A binder has to replace the water on its target's surface with something better. That is tricky where oily side chains, exposed backbone and charged groups sit side by side, because covering one kind of group can bury another without a partner. The site here, on cysteine synthase from Pseudomonadota, is such a mixture, and the binder is an 84-residue miniprotein. All the structures and changes in binding below come from computation, not measurement.

Target sequence: MKFTELLNVTENILVKMEMNNISGSHKYRAANYIIETGINNNLIHKDTTIIEKTGGNFGFGLLAACLKRNISVELAIGLNFSQEKKDKLQKLGARLIGQEMLEAGKTPKEVVEWHLNHQQKLGKNYFYTDQFNNSGSYLSHLETGNEISIQLKQDYPQVKELIFVGCAGTGASFTGVSEALIKNGYKLKTVLVEPSGCDSKNNVFTPHNLEGMSVGVCPPFLKWNQIDMIYHVADHEINEVKKEIFSSHGVLVGNTSAACYKAASSFQDQCNPSRKILTFFYDSGIWYK

Starting binder: MKFKEKYNYEKDFKEAKEYVKSYGKVKNVEKIAEVVLEASYPLADKRKKKGLSPFSNLQPLIFIGDEEKIIELAKEIKEKAKKN

Structure prediction before any mutation:
Amino acid sequence: MKFTELLNVTENILVKMEMNNISGSHKYRAANYIIETGINNNLIHKDTTIIEKTGGNFGFGLLAACLKRNISVELAIGLNFSQEKKDKLQKLGARLIGQEMLEAGKTPKEVVEWHLNHQQKLGKNYFYTDQFNNSGSYLSHLETGNEISIQLKQDYPQVKELIFVGCAGTGASFTGVSEALIKNGYKLKTVLVEPSGCDSKNNVFTPHNLEGMSVGVCPPFLKWNQIDMIYHVADHEINEVKKEIFSSHGVLVGNTSAACYKAASSFQDQCNPSRKILTFFYDSGIWYK
Amino acid sequence: MKFKEKYNYEKDFKEAKEYVKSYGKVKNVEKIAEVVLEASYPLADKRKKKGLSPFSNLQPLIFIGDEEKIIELAKEIKEKAKKN
């Protein structure tokens, strides 16, 4: 597998370009890992249907992993979710399921559960990826962390310490990448980025536009004793940061990527030749207008 | 702009075509490859200095094969690059 770029975007900030994965986000890693391991463990076959409750980056990642293997994908997506994204998922070959159940007030989770409980009646052989609970989400990002360690040793051998700035939806990337870096000998100061008004540890969530972080559930893969600092970013700070990244680097990033860059920028005065900031451009800006 | 004279267009266009058809979703490969490349060139010096692929700004749409949206976004990218 080809590595995503690790780029020195300022003197002190290194960025992992996860937006350059197929489907445009880091979610391809978890999706592809879960599908590959499901195949290798004989849980996914030619006639298996992948089922999931997502219309976001993980859904596009699943389609990218499954299309090259001719594996069917069915998605339960809430009524209020972006029609543009639903249309694009269907164009990629996803079947949107449970429309009548959703109109009757059932949740996407309840749609998935119903289908799993009625596989024989439906003539289906389902595999539920369940990104929030599947350990493959976390394990895929141990690989990301090992990949970053290889790039650091090759291209930035002077770097020994990292200020690690990331966000969490499931927590799989934050925990998996940071643990792999520690195992590879890096000393980390870990910074979790959250939207202003959110406190995921205590299940406090307010509306925000930082899609992919602080998603209304305490991140199941986060290990709170491994987080040294929480940094809050407000929605109104994002557009200027995105403009700065575009004018300086020619890159269109998503809102969560811009939030992490804003947070990373605040730590530059704590850096030296052996201590740098590592953050992530998680997804492309093409979805945000 | 005359970016074709500044860069090795024939090499870049060949690479763009391979990239655009790599997902099997884009039907009009040559047209979309040209559109992708023209959107990339205004940013190419900044991106090359950083070691970036010229195609990262449009990559998800190429995966989807949404040719109309690729053309629309490429136009927006070119306009943004002029303002900077």

Each step edits the baseline, meaning the best binder so far.

Step 1 is R47Y+Q59A+F63M+K80I. R47 hydrogen bonds to the backbone of target G250, Q59 skims the target's M19 to G24 stretch, F63 nestles among target I22, S23, A64, L67 and L92, and K80 leans on target F246. The variant scores far below the baseline. Y47 meets target H249 but loses the backbone bond, while M63 trades target I22 and L67 for F60 and L63. Either could be costly, though the edits are not tested separately.

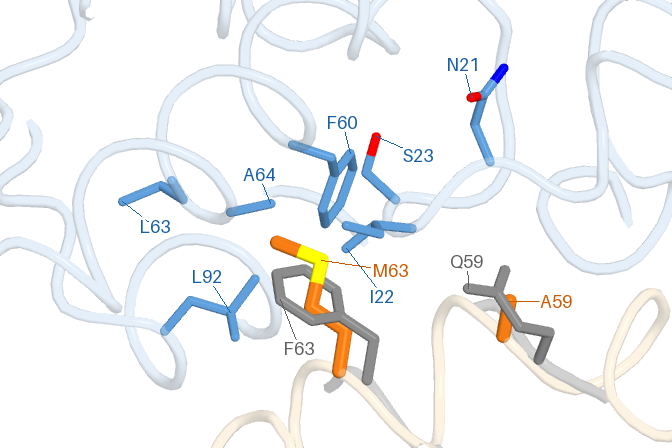
F63M and Q59A near target N21, I22, F60 and L92, with old side chains gray, new ones orange and target residues blue. Only one of the repeated predictions is pictured each time, with dashes for its possible hydrogen bonds; some don't hold up in repeat predictions, and the text doesn't count them.

Step 2 tries L52E+F63L, changing a loop leucine that rests on target L7 and M17, along with the same phenylalanine. Binding is predicted to weaken sharply. The binder cannot be placed reliably, so any reason is a guess: both edits take away hydrophobic surface that faced oily target residues.

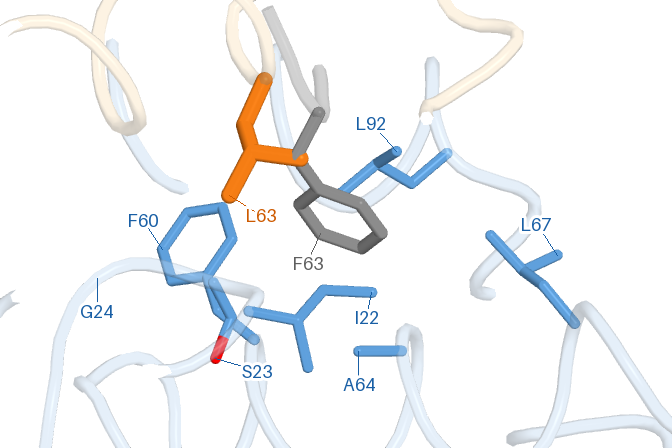
F63L, overlaid on the earlier pose, near target I22, A64, L67 and L92.

Step 3 is R47Y+K50F+N57M+P60Y. R47, K50 and N57 all hydrogen bond to target backbone, N57 at G250 and L252, and P60 fits against target S23, G24 and I286. The set is computed to be highly unfavorable. No dependable complex emerges, perhaps because polar anchors are removed just as a compact proline becomes a large ring.

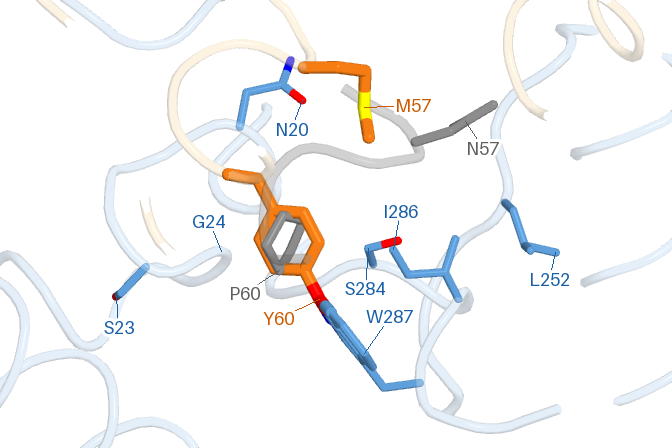
P60Y and N57M near target S23, G24, L252 and I286.

In step 4, K46G+N57F replaces that asparagine and a lysine bonded to the backbone of target S247. The pair scores far below the baseline, and its position on the target is uncertain. Phenylalanine cannot reproduce an amide's hydrogen bonds, and glycine may loosen the binder's third helix.

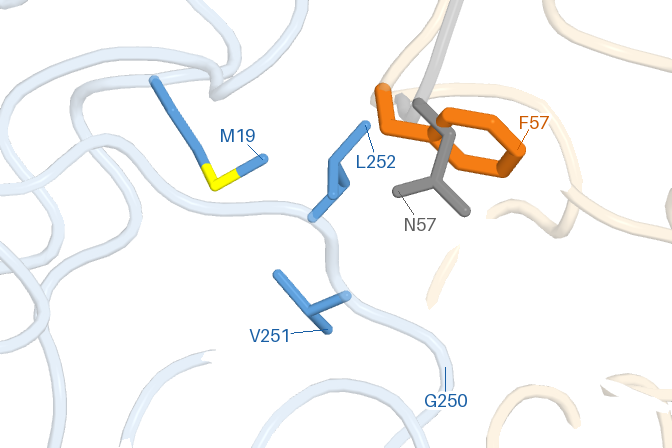
N57F near target M19, G250, V251 and L252.

Step 5 combines L43Y+R47Q+N57L+N84Y. L43 covers target F246 and G250, R47 and N57 hold the nearby target backbone, and the binder's terminal N84 touches target F246 and S247. A large weakening of binding is predicted. Both tyrosines reach target F246, but Q47 and L57 only graze the surface, and the binder shifts, breaking D66's salt bridge to target K88. The lost backbone bonds may have been keeping it in register.

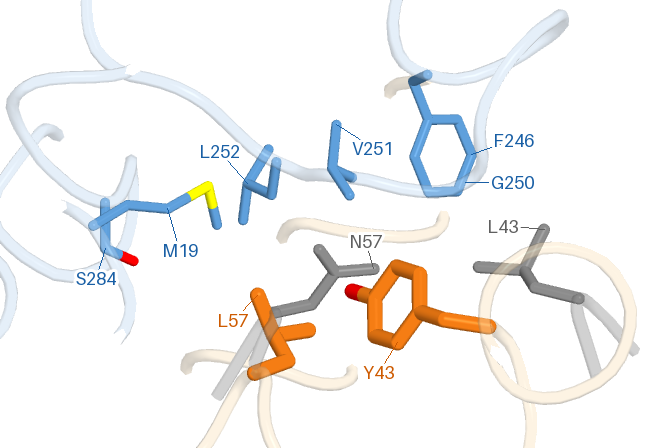
N57L and L43Y near target F246, G250 and L252.

Step 6, K46A+K50Q, swaps the lysines that bond to the backbone of target S247 and V9. It scores about level with the baseline and is not kept. A46 rests on target H249 and Q50 makes only glancing contact, while the binder's Q59 and I64 pick up target I22 and F60, respectively. These lysines appear replaceable.

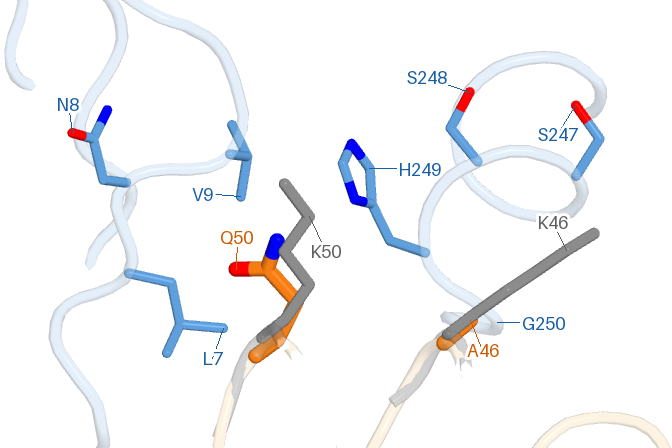
K50Q and K46A near target V9, S247 and H249.

Step 7 makes P60K+D66F, at the proline beside target S23 and G24 and the aspartate paired with target K88. This is computed to be very unfavorable, with no trustworthy bound arrangement. A long, charged lysine may not fit the proline's niche, and phenylalanine cannot form a salt bridge.

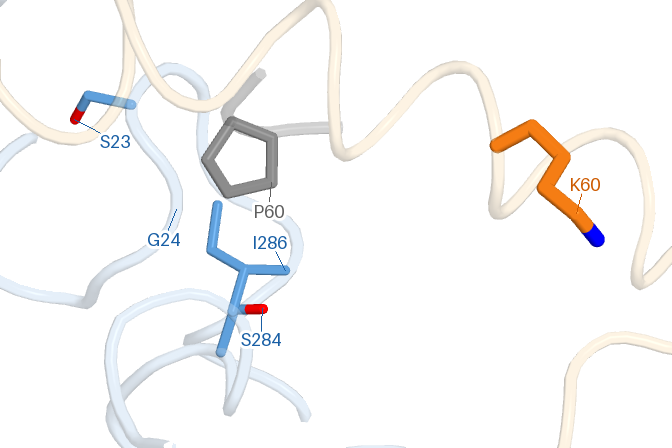
P60K, overlaid on the earlier pose, near target S23, G24 and I286.

Step 8 is F3Y+L43I. F3 has no lasting contact with the target, while L43 sits in a loop over target F246 and G250. The variant scores above the baseline, and both edits are carried forward. I43 keeps the same partners and Y3 stays off the interface. Elsewhere K46 gains target H249, Q59 bonds to the backbone of target I22, and I64 reaches target F60. Isoleucine's branching may seat the loop differently, but the contacts do not reveal which edit helps.

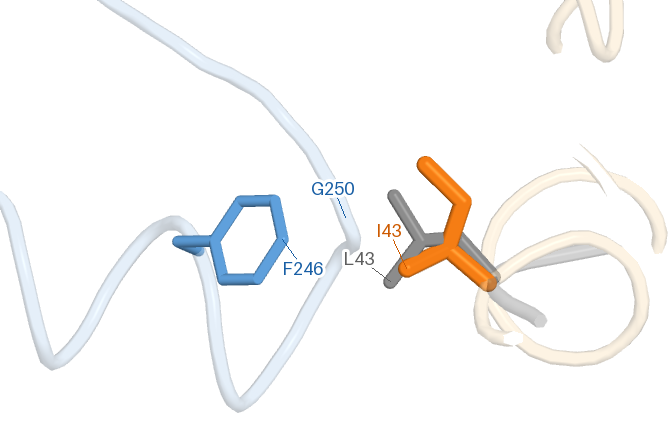
L43I beside target F246 and G250.

Step 9 tries D45E+K46I in the third helix. D45 has no regular partner, and K46 touches target S247 and H249, bonding to the former's backbone. Binding is predicted to weaken greatly. I46 retains only target H249, while N57 and Q59 lose their bonds to target G250 and I22. The disturbance thus spreads beyond the edited residues, for reasons the contacts leave unclear.

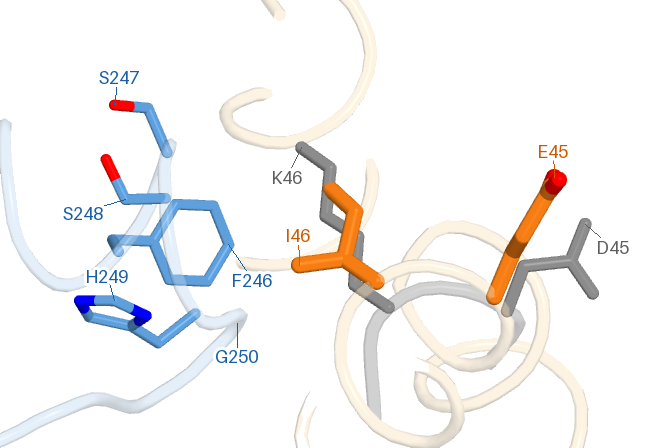
K46I and D45E near target S247, H249 and G250.

Step 10 is K46E+L52F+P60A+A81V. K46 lies on target S247 and H249, L52 on target E5, L7 and M17, and P60 on target S23, G24 and I286; A81 just brushes target F246. The result scores below the baseline. E46 and F52 lose steady contact, A60 and V81 hardly reach the target, and R47 lets go of target G250. This side of the interface seems to peel away.

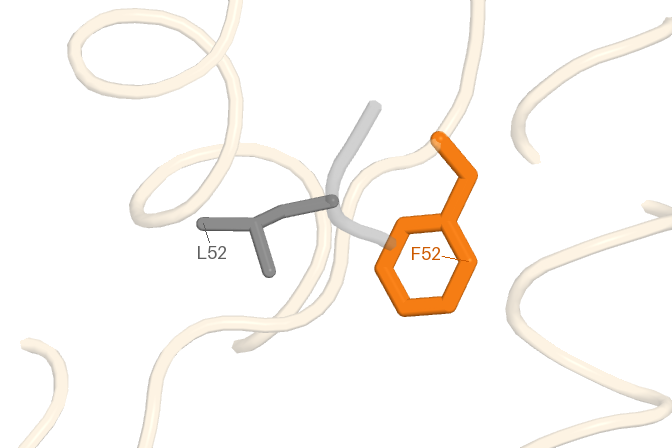
L52F, with the old binder overlaid on the new pose and no target residue close enough to draw.

Step 11 brings N57L+K69S+A81K+N84S. N57 bonds to target G250 and L252, K69 now pairs with target E84, and A81 and N84 lie by target F246 and S247. The combination is computed to be strongly unfavorable. S69 finds a hydrogen bond to target K88, but K81 and S84 have no stable partners. L57 still touches target L252 without bonding to it, which suggests that matching asparagine's size is not enough.

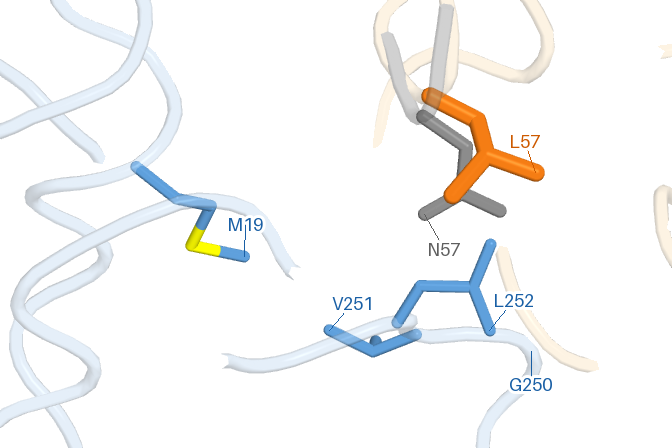
N57L near target G250, V251 and L252.

Step 12 is S40A+A44M+K46I+K50T. S40 and A44 make no steady target contact, K46 bonds to the backbone of target S247, and K50, in this baseline, to that of target N8. These edits are predicted to strengthen binding, and all four join the baseline. I46 lies across target H249 and G250, and T50 both touches and hydrogen bonds to that histidine; A40 and M44 remain off the interface. Short, branched side chains may suit this spot better than flexible lysines. K46I also appeared in step 9, so its company evidently matters.

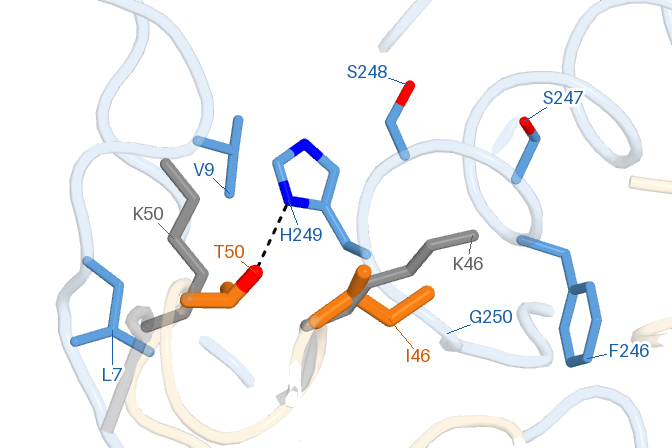
K46I and K50T near target S247, H249 and G250.

Step 13, G51I+D66Y, alters a loop glycine that skirts target E5 and L7, and the aspartate paired with target K88. It scores far below the baseline. I51 settles onto target E5 and L7, and Y66 onto target K88, but the salt bridge goes, as do the bonds from T50 to target H249 and S56 to target N20. The added packing apparently cannot repay those polar losses.

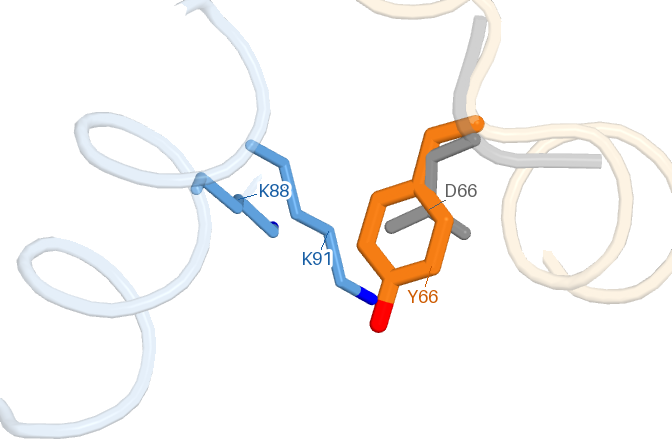
D66Y near target K88 and K91.

Step 14 is Y23F+P60E+L61M+D66E. Y23 touches target I22, P60 and L61 share target I286, and D66 holds target K88. The edits are predicted to weaken binding severely. Yet F23 keeps its partner, E60 bonds to target W287, M61 touches the same ring, and E66 pairs with target K91. These contacts do not explain the drop well, although partly burying a charge at position 60 and losing S56's bond to target N20 could contribute.

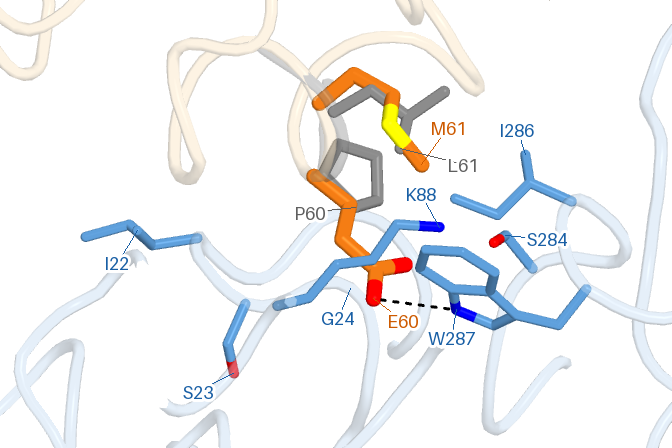
P60E and L61M near target S23, G24, I286 and W287.

Step 15 makes L61K+I64V+K69M+L73Q. L61 rests on target I286, I64 on target K88, K91, L92 and W287, and L73 on target L252 and I286, while K69 pairs with target E84. The change is computed to be highly unfavorable. V64 loses contact, K61 makes a backbone-to-backbone bond with target I22, and N57 releases target G250. Thinning this hydrophobic cluster probably lets the binder sit differently.

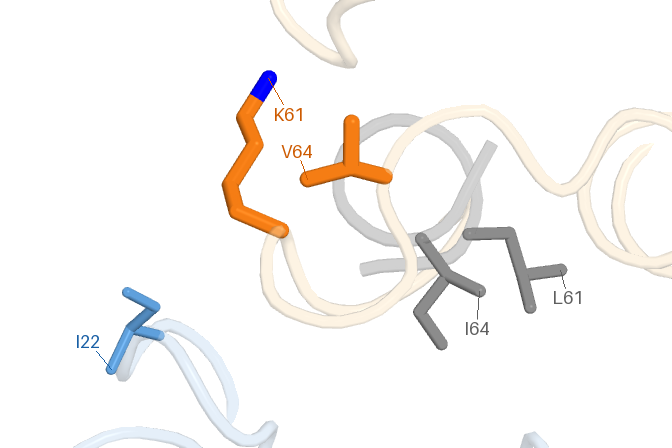
I64V and L61K near target I22, with the old binder overlaid on the new pose.

Step 16 tries L52I+S56G. L52 spans target E5, L7 and M17, and S56 hydrogen bonds to target N20. This variant scores below the baseline. I52 no longer reaches target E5, and G56 has no hydroxyl to offer. Both losses are plausible causes, as is glycine's flexibility in the fourth helix.

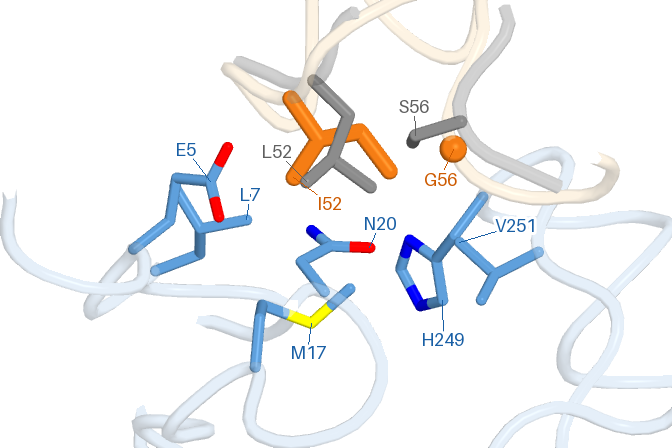
L52I and S56G near target E5, L7, M17 and N20.

Step 17 is A40S+I43T, restoring a serine away from the interface and replacing the isoleucine on target F246 and G250. Predicted binding weakens a great deal. Neither new residue holds a target contact, and both I46 and R47 lose target G250. Threonine is branched like isoleucine but smaller and more polar, so it probably covers the target's phenylalanine poorly, though A40S may share the blame.

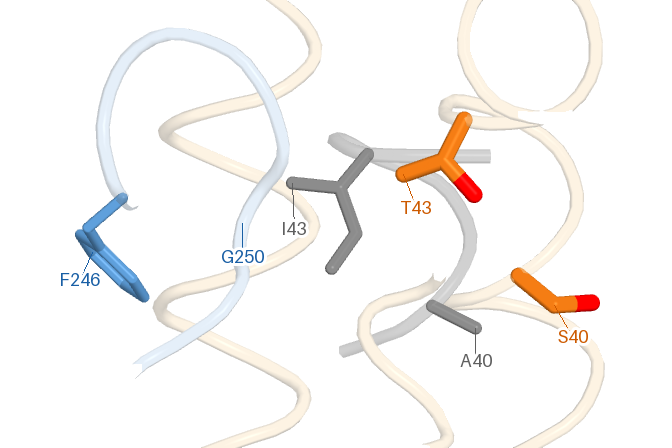
I43T and A40S, with target F246 and G250.

The best design is the one from step 12, which carries F3Y+S40A+L43I+A44M+K46I+K50T. It scores far above the start, and its interface is predicted with confidence.

Final binder: MKYKEKYNYEKDFKEAKEYVKSYGKVKNVEKIAEVVLEAAYPIMDIRKKTGLSPFSNLQPLIFIGDEEKIIELAKEIKEKAKKN

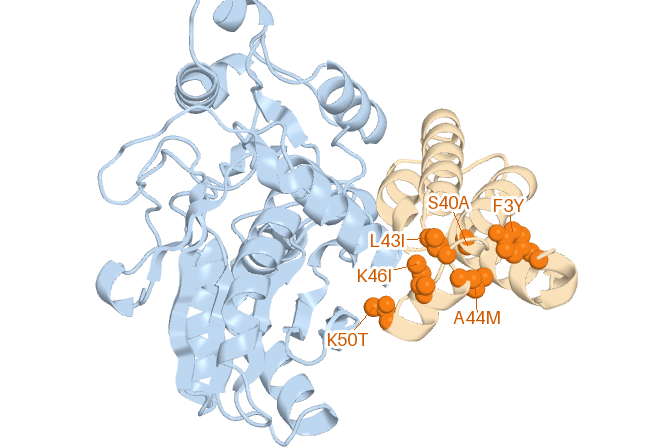
The final complex, with the target pale blue, the binder pale orange and side chains that differ from the start as orange spheres.

The predictions favor a binder that grips the target's exposed G250 to L252 backbone with polar side chains, N57 and R47, and surrounds them with hydrophobic ones. I43, I77 and the stem of K80 cover target F246, while compact I46 and T50 meet target H249. Farther along, they favor a snug proline at 60, an aromatic ring at 63, and aliphatic side chains at 52, 61, 64 and 73. S56, D66 and K69 supply polar partners for target N20, K88 and E84.

Because every step changes several residues, these preferences are inferences. With that caution, the predictions argue against hydrophobic replacements for N57, charge or bulk at 60, polar side chains at 43, 52, 61 or 73, and trading D66's salt bridge for an aromatic ring.